# Reshaping a nanobody's interface with a diguanylate phosphodiesterase

The target was a diguanylate phosphodiesterase from Megasphaera, or possibly one domain of it: MENVSHYVTHHIDEAIEKGWIQLYFQPIIRSLSHTTCAFEALARWQDPVRGLLTPGDFIPALEESRQIHKLDLYIFKLLCQNYHPRADQGLPMVPVSFNLSRLDFITCDIFTEIEKLTQAYQIPPSQLRIKITESVFIKDIETVNQTLNKFRAAGYQIWMDDFGSGYSSLNVLKDYEFDTIKLDMAFLSNFTDRSKEIVKSVVDMAKHLGIHILTEGVETLEQYTFLRNIGCEMLQGFLFSKPLPYIQAIEYIEELGLTHETPEIT

The starting binder was a 118-residue nanobody: QVQLQESGGGLVQAGGSLRLSCAASGSGRIFLFMGWYRQAPGKEREFVAAIARNGSTDYADSVKGRFTISRDNAKNTVYLQMNSLKPEDTAVYYCAVLGLDWRNPLYWGQGTQVTVSS

The two are predicted to dock like this:
Amino acid sequence: MENVSHYVTHHIDEAIEKGWIQLYFQPIIRSLSHTTCAFEALARWQDPVRGLLTPGDFIPALEESRQIHKLDLYIFKLLCQNYHPRADQGLPMVPVSFNLSRLDFITCDIFTEIEKLTQAYQIPPSQLRIKITESVFIKDIETVNQTLNKFRAAGYQIWMDDFGSGYSSLNVLKDYEFDTIKLDMAFLSNFTDRSKEIVKSVVDMAKHLGIHILTEGVETLEQYTFLRNIGCEMLQGFLFSKPLPYIQAIEYIEELGLTHETPEIT
Amino acid sequence: QVQLQESGGGLVQAGGSLRLSCAASGSGRIFLFMGWYRQAPGKEREFVAAIARNGSTDYADSVKGRFTISRDNAKNTVYLQMNSLKPEDTAVYYCAVLGLDWRNPLYWGQGTQVTVSS
Repeated sequence: MENVSHYVTHHIDEAIEKGWIQLYFQPIIRSLSHTTCAFEALARWQDPVRGLLTPGDFIPALEESRQIHKLDLYIFKLLCQNYHPRADQGLPMVPVSFNLSRLDFITCDIFTEIEKLTQAYQIPPSQLRIKITESVFIKDIETVNQTLNKFRAAGYQIWMDDFGSGYSSLNVLKDYEFDTIKLDMAFLSNFTDRSKEIVKSVVDMAKHLGIHILTEGVETLEQYTFLRNIGCEMLQGFLFSKPLPYIQAIEYIEELGLTHETPEIT
Repeated sequence: QVQLQESGGGLVQAGGSLRLSCAASGSGRIFLFMGWYRQAPGKEREFVAAIARNGSTDYADSVKGRFTISRDNAKNTVYLQMNSLKPEDTAVYYCAVLGLDWRNPLYWGQGTQVTVSS
């Protein structure tokens, strides 16, 4: 049996061509207003032979083979194609975050490719959030910074994923201005007094710097209650919703009694 | 119209136990969060315990280790097992359906009296 990594590396083009790569959405909840304030766009690989492949099955393989830009651009294309049909359903449109990997900045002209699609589908950049990991800033920092400055000048927001997972998080915050940082609850899995104090300090730091903070991986009520009590602005995790196709995500959010955040209009 | 019906309250001696039940009706959906609150005479209503659809729980510090919240999603019912009861647990206990704002539950029950004698 061909291992999953080798299979993925050799079938990404077919998976895109035949529609095995699907767009899923996971809601992001604003804790203070009790609304859905954004979605994260996520890839799912529904393989006809191997079934549903997890991101852990295909993302590392595509990064190692330097093909991740194919996936990231295709997911973004699907997001663009989906935008106006979603708007026509009559719900307030909230921003959607999408992932770019470090290699997207190296293996292609990612700014030009994203802008081409955004303009072709007439999507306001204010509806889009670019999410990158801090590891992007440890390697190839000058190229990445130049490209991120182009995105910001064009009106996109930049979100840092996996804050605190690596050596350089504070240095990156010193040198580059993010709109949002994203903390993973996995770093607090034992939920000790020390871990809670660290998370509270990160949340407080973000507030003092004027940076929005999102905590992902919220799975328990104890985690939710703690994060709300310390004033964490945005939350995401299986406690609220798993990633789902758009219509199912909307139905699930309505089942939970959540409202969509309305853009400020005057 | 969602309605919450509590049962199981009563009079018990200190150190005793009671089990409260709350059945939700008027909706076919299984609520994300359900919980219990209580209000002693002359005091504000306070949080006791909450439980998510997935079974995750949270408790007020004053009851942790003594009270256990549980739910049966098929019956749309939430329970509160109260052990090692103390006179300060005397209150009207309210079942609630919670949204994200636990200060303002979406629906309240009518309440059931629990009295713990010395």

The site centered on two helical stretches of the target, one bearing L221, E222, Y224 and T225, the other Y252, E255 and L256. Target strands added I29 and H34, and loops supplied E219, T220, L239, F240, G257 and L258.

Numbering runs sequentially along each chain, not by an antibody scheme. Every structure and effect on binding was computed rather than measured.

## 1. Mutant L32F, L100R, D101S

Binder L32, in CDR1, lay against target L256. In CDR3, binder L100 nestled among target I29, H34, Y224, F240 and L258, while binder D101 touched target H34 and formed a salt bridge with R228.

With these mutations, predicted binding fell far below that of the starting design, which remained the running best. No reliable pose emerged, but a charged arginine was plausibly a poor match for leucine's largely hydrophobic pocket.

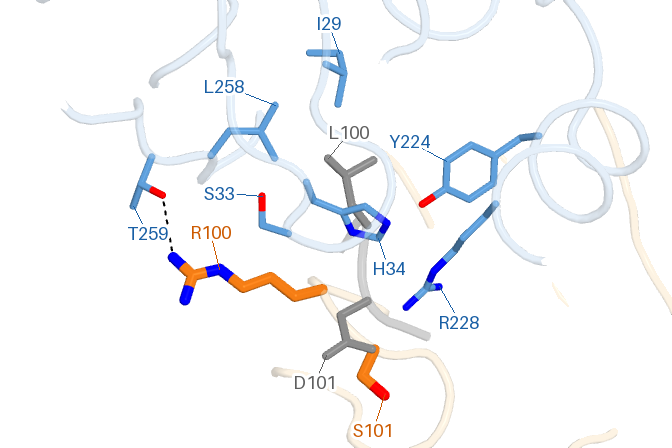
L100R and D101S near target H34, Y224 and R228, with old side chains in gray, new ones in orange and target residues in blue. Each close-up shows one of several predicted models, with close polar atoms joined by dashes; only those that persist from model to model count as bonds in the text.

## 2. Mutant D58L

Binder D58, in CDR2, rested on target L221 and hydrogen-bonded to T225.

Introducing D58L gave tighter predicted binding, and this mutant became the running best. The leucine contacted target L221 and E222, and binder F33 gained contact with target F240. Removing a negative charge near a glutamate, while offering target L221 a nonpolar partner, probably outweighed the lost hydrogen bond.

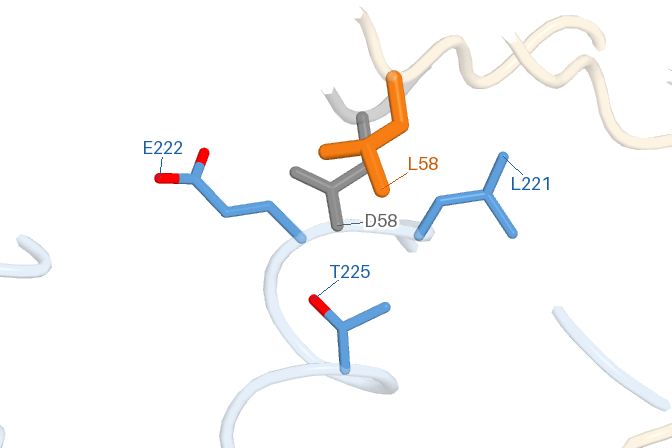
D58L beside target L221, E222 and T225.

## 3. Mutant R29S, A52G

Binder R29, in CDR1, leaned on target E255 and hydrogen-bonded to the backbone of E254. Binder A52, in CDR2, sat against target L221.

When the binder took on both mutations, the computed result was a loss of binding, so neither was kept. The serine still touched target E255 and bonded to its backbone, but the glycine only grazed target L221. Losing a methyl group there, or a positive charge near the glutamates, could have been responsible.

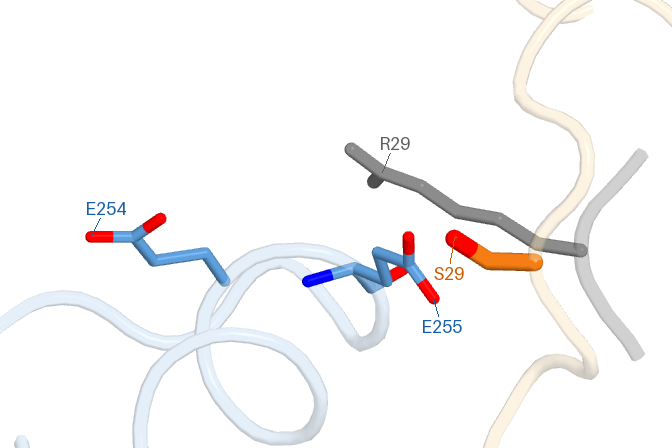
R29S beside target E254 and E255.

## 4. Mutant F33I, D101K

Binder F33, in CDR1, spanned target L221, L239 and F240. Binder D101 touched target H34 and paired with R228.

This mutant was expected to bind far more weakly than the running best and was set aside. The isoleucine reached only target L221, and the lysine kept target H34 but lost the salt bridge. Placing a positive charge near target R228 may have been costly, although the two mutations were not separated.

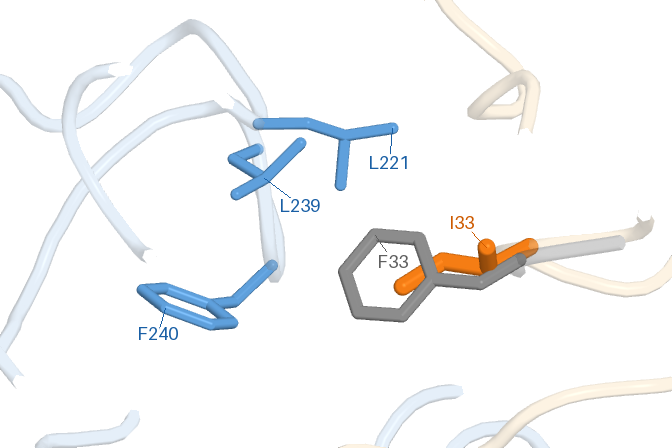
F33I with target L221, L239 and F240.

## 5. Mutant L32F, L100Y

Binder L32 contacted target F240 and L256. Binder L100 occupied its pocket, with its backbone hydrogen-bonded to target Y224.

Once both leucines became aromatic, predicted binding dropped sharply, and the running best stood. The mutant could not be placed on the target with confidence. The rings may have been too bulky, but neither could be blamed alone.

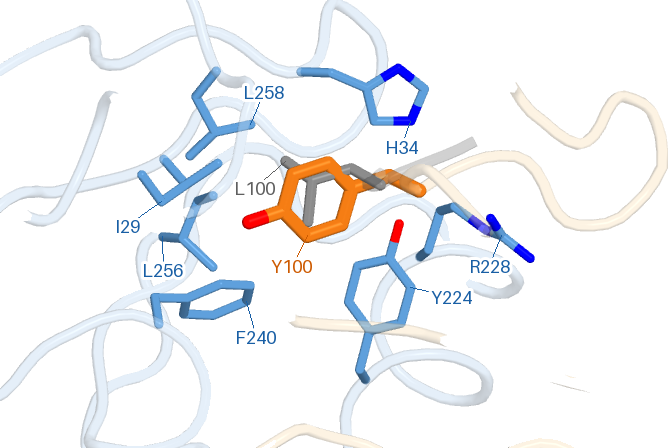
L100Y among target I29, H34, Y224, F240 and L258.

## 6. Mutant I30T, A52P, T57E

Binder I30, in CDR1, only brushed target E255. In CDR2, binder A52 rested on target L221, which binder T57 scarcely reached.

Introducing the three mutations produced much looser binding in the model, and they were dropped. With no dependable pose, the cause stayed uncertain. Proline might have distorted CDR2, or the glutamate might have been repelled by acidic residues around target L221.

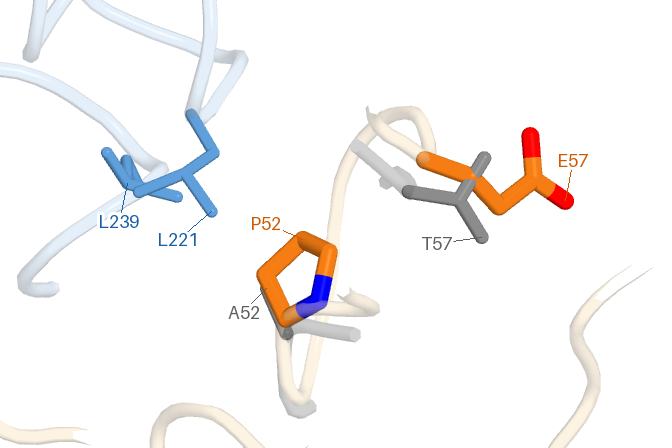
A52P and T57E near target L221 and L239.

## 7. Mutant G99Q, L100I

Binder G99, in CDR3, made glancing contact with target L256. Its neighbor L100 touched target I29, H34, Y224, F240 and L258.

Taking on this pair cost the binder predicted affinity, leaving the running best unchanged. The glutamine skimmed target H34 and Y224. The isoleucine kept the backbone hydrogen bond but exchanged target F240 and L258 for S31. Contacts were also gained and lost elsewhere, with binder F33 leaving target F240. Poorer coverage of that hydrophobic patch was one possible cause.

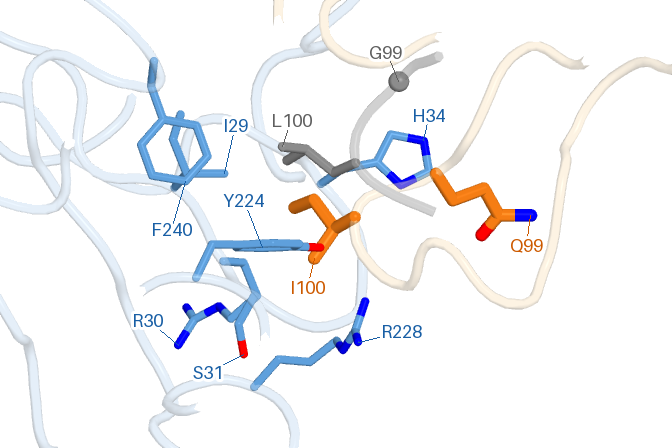
G99Q and L100I with target I29, S31, H34, Y224 and F240.

## 8. Mutant F33I, A52T, D101N

Binder F33 covered target L221, L239 and F240, and binder A52 also met target L221. Binder D101 lay on target H34 and was salt-bridged to R228.

This mutant was expected to bind more tightly than the running best, and replaced it. The isoleucine now touched target L256, the threonine target L221 and the asparagine target H34. Binder I30 settled onto target Y252 and E255, adding a backbone hydrogen bond to the latter, while binder R53 let go of both.

The gain came despite the loss of salt bridges, perhaps because CDR1 sat better against the helix. F33I had also appeared in mutant 4, so the mutations accompanying it evidently mattered.

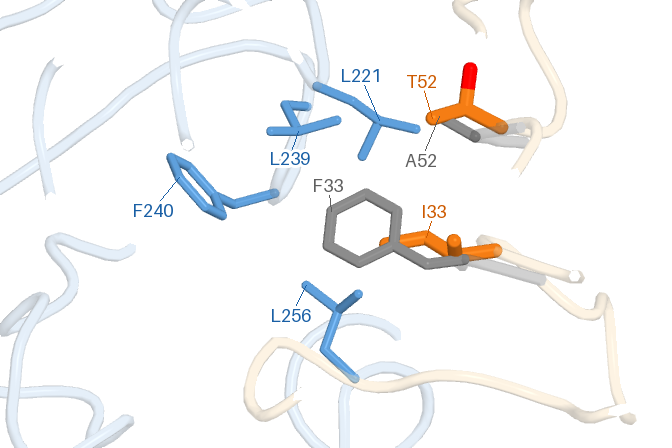
F33I and A52T with target L221, L239, F240 and L256.

## 9. Mutant I30R, W102F

Binder I30 now lay against target Y252 and E255. Binder W102, in CDR3, contacted target L221 and Y224.

With both mutations in place, binding was predicted to increase, and both were carried forward. The arginine preserved the isoleucine's contacts and added a salt bridge to target E255, which binder R29 relinquished. The phenylalanine hardly reached target L221. Arginine plausibly suited this spot because its long stem could pack while its tip paired with the acid, though its contribution was not isolated.

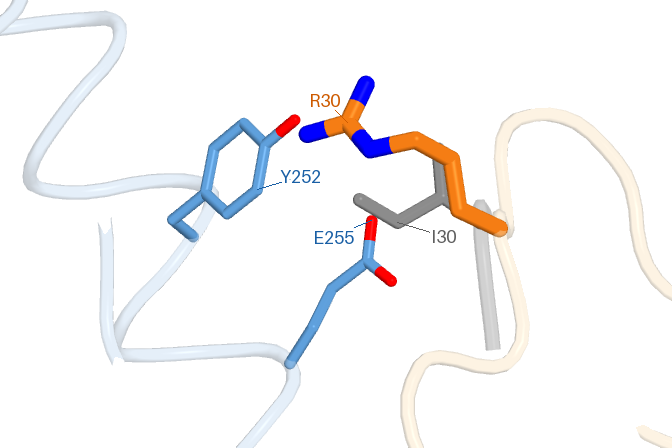
I30R beside target Y252 and E255.

## 10. Mutant S56K, N101T

Binder S56, in CDR2, sat against target T220 and hydrogen-bonded to the backbone of L221. Binder N101 touched target H34.

Introducing this pair greatly loosened predicted binding, so the running best was retained. No trustworthy pose resulted. A long lysine probably could not reproduce serine's close approach to the backbone, although the branched threonine may also have contributed.

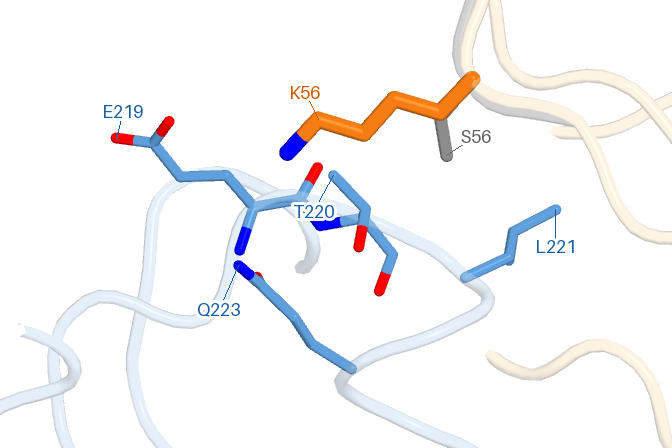
S56K laid onto the earlier design's pose, near target E219, T220, L221 and Q223.

## 11. Mutant L100V

By now binder L100 contacted target Y224, F240, L256 and L258. Its backbone hydrogen-bonded to target Y224 and to the backbone of L256.

When the binder took on L100V, computed binding was essentially unchanged, and leucine stayed in the running best. The valine preserved all these interactions and added target H34, while binder L32 lost contact with target E255. The pocket apparently tolerated a smaller aliphatic side chain with the backbone bonds intact.

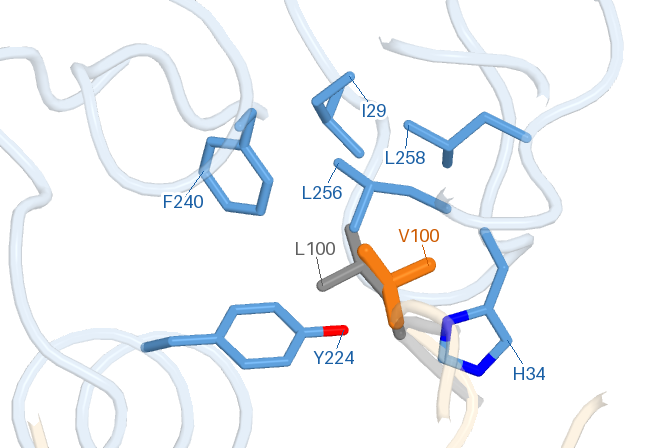
L100V among target H34, Y224, F240, L256 and L258.

## 12. Mutant T52A, N101D

These mutations restored two starting residues. Binder T52 had been touching target L221, and binder N101 target H34.

The mutant was expected to bind more weakly than the running best and was not adopted. The pose shifted: the alanine still met target L221, but the aspartate only grazed target H34, Y224 and R228, without recovering its salt bridge. Despite some new contacts elsewhere, binder R30 lost its backbone hydrogen bond, and binder L32 left target Y252 and E255. This suggested that binder T52, N101 or both helped to seat CDR1.

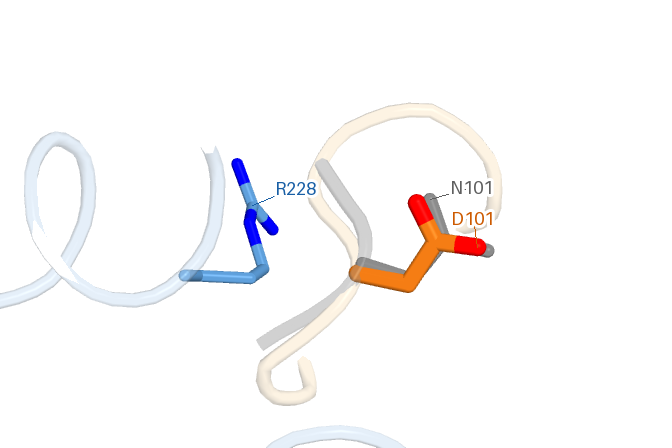
N101D near target R228, with the old binder laid onto the new pose.

## 13. Mutant A50V, S56D

Binder A50, in CDR2, was in marginal contact with target L221. Binder S56 touched target T220 and bonded to the backbone of L221.

Once both were mutated, predicted binding decreased steeply, and the running best held. The new residues made the same contacts as the old, so contacts did not explain the drop. An aspartate near target E219 and E222 might have been electrostatically unfavorable.

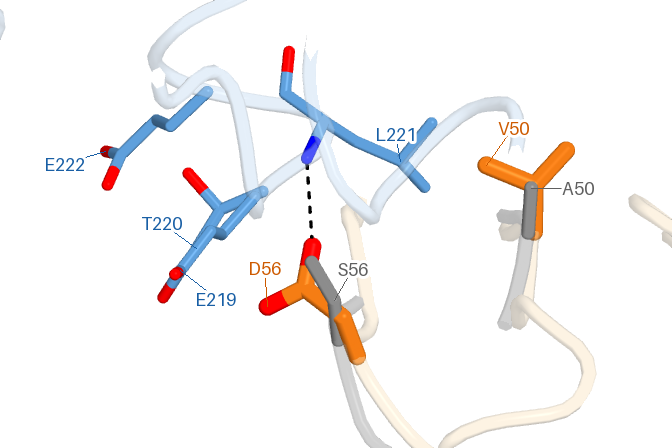
A50V and S56D near target E219, T220, L221 and E222.

## 14. Mutant I51V, S56Q, L100N

Binder I51, in CDR2, lightly brushed target L221, whose backbone was bonded to binder S56. Binder L100 sat among target Y224, F240, L256 and L258.

Introducing these mutations gave far looser predicted binding, and none was kept. The pose was too uncertain to interpret. A polar asparagine in the hydrophobic pocket and a longer side chain in serine's place were both plausible causes.

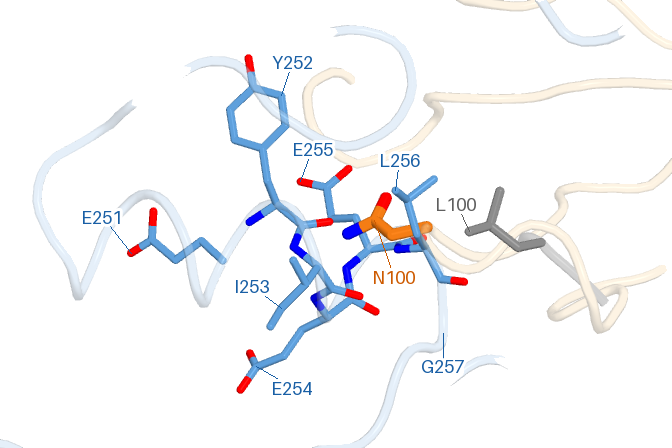
L100N laid onto the earlier design's pose, with target Y252, E255, L256 and G257.

## What this target wants from a binder

The best design overall was mutant 9, carrying I30R, F33I, A52T, D58L, D101N and W102F. It was predicted to bind far better than the starting design, with a confidently modeled interface.

Its sequence was: QVQLQESGGGLVQAGGSLRLSCAASGSGRRFLIMGWYRQAPGKEREFVAAITRNGSTLYADSVKGRFTISRDNAKNTVYLQMNSLKPEDTAVYYCAVLGLNFRNPLYWGQGTQVTVSS

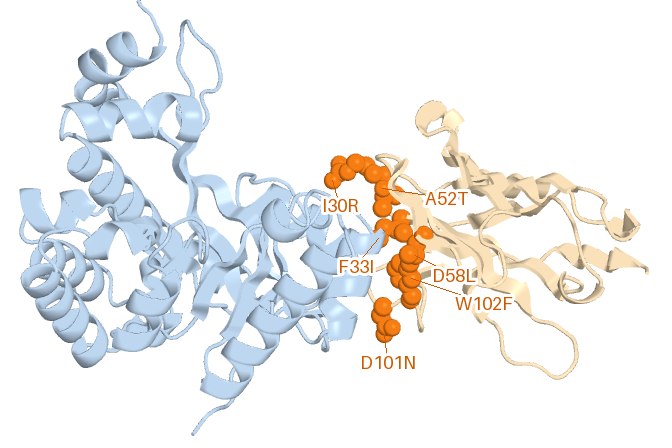
The final complex, with the target in pale blue, the binder in pale orange and side chains that differ from the start as orange spheres.

In CDR3, the predictions favored an aliphatic anchor at binder position 100, leucine or valine, against target Y224, F240, L256 and L258, with a neutral N101 beside it on target H34. In CDR2, they favored surrounding target L221 with binder T52, a small hydrogen-bonding S56 and a nonpolar L58. D58L was the only gain traced to a single mutation. In CDR1, they favored binder R30 paired with target E255, and hydrophobic binder L32 and I33 on target L256.

The predictions disfavored mutants with charged, polar or aromatic residues at binder position 100, longer or acidic residues at 56, glycine or proline at 52, phenylalanine at 32, or lysine at 101. Each of these came with other mutations, so they are best read as cautions rather than individual verdicts.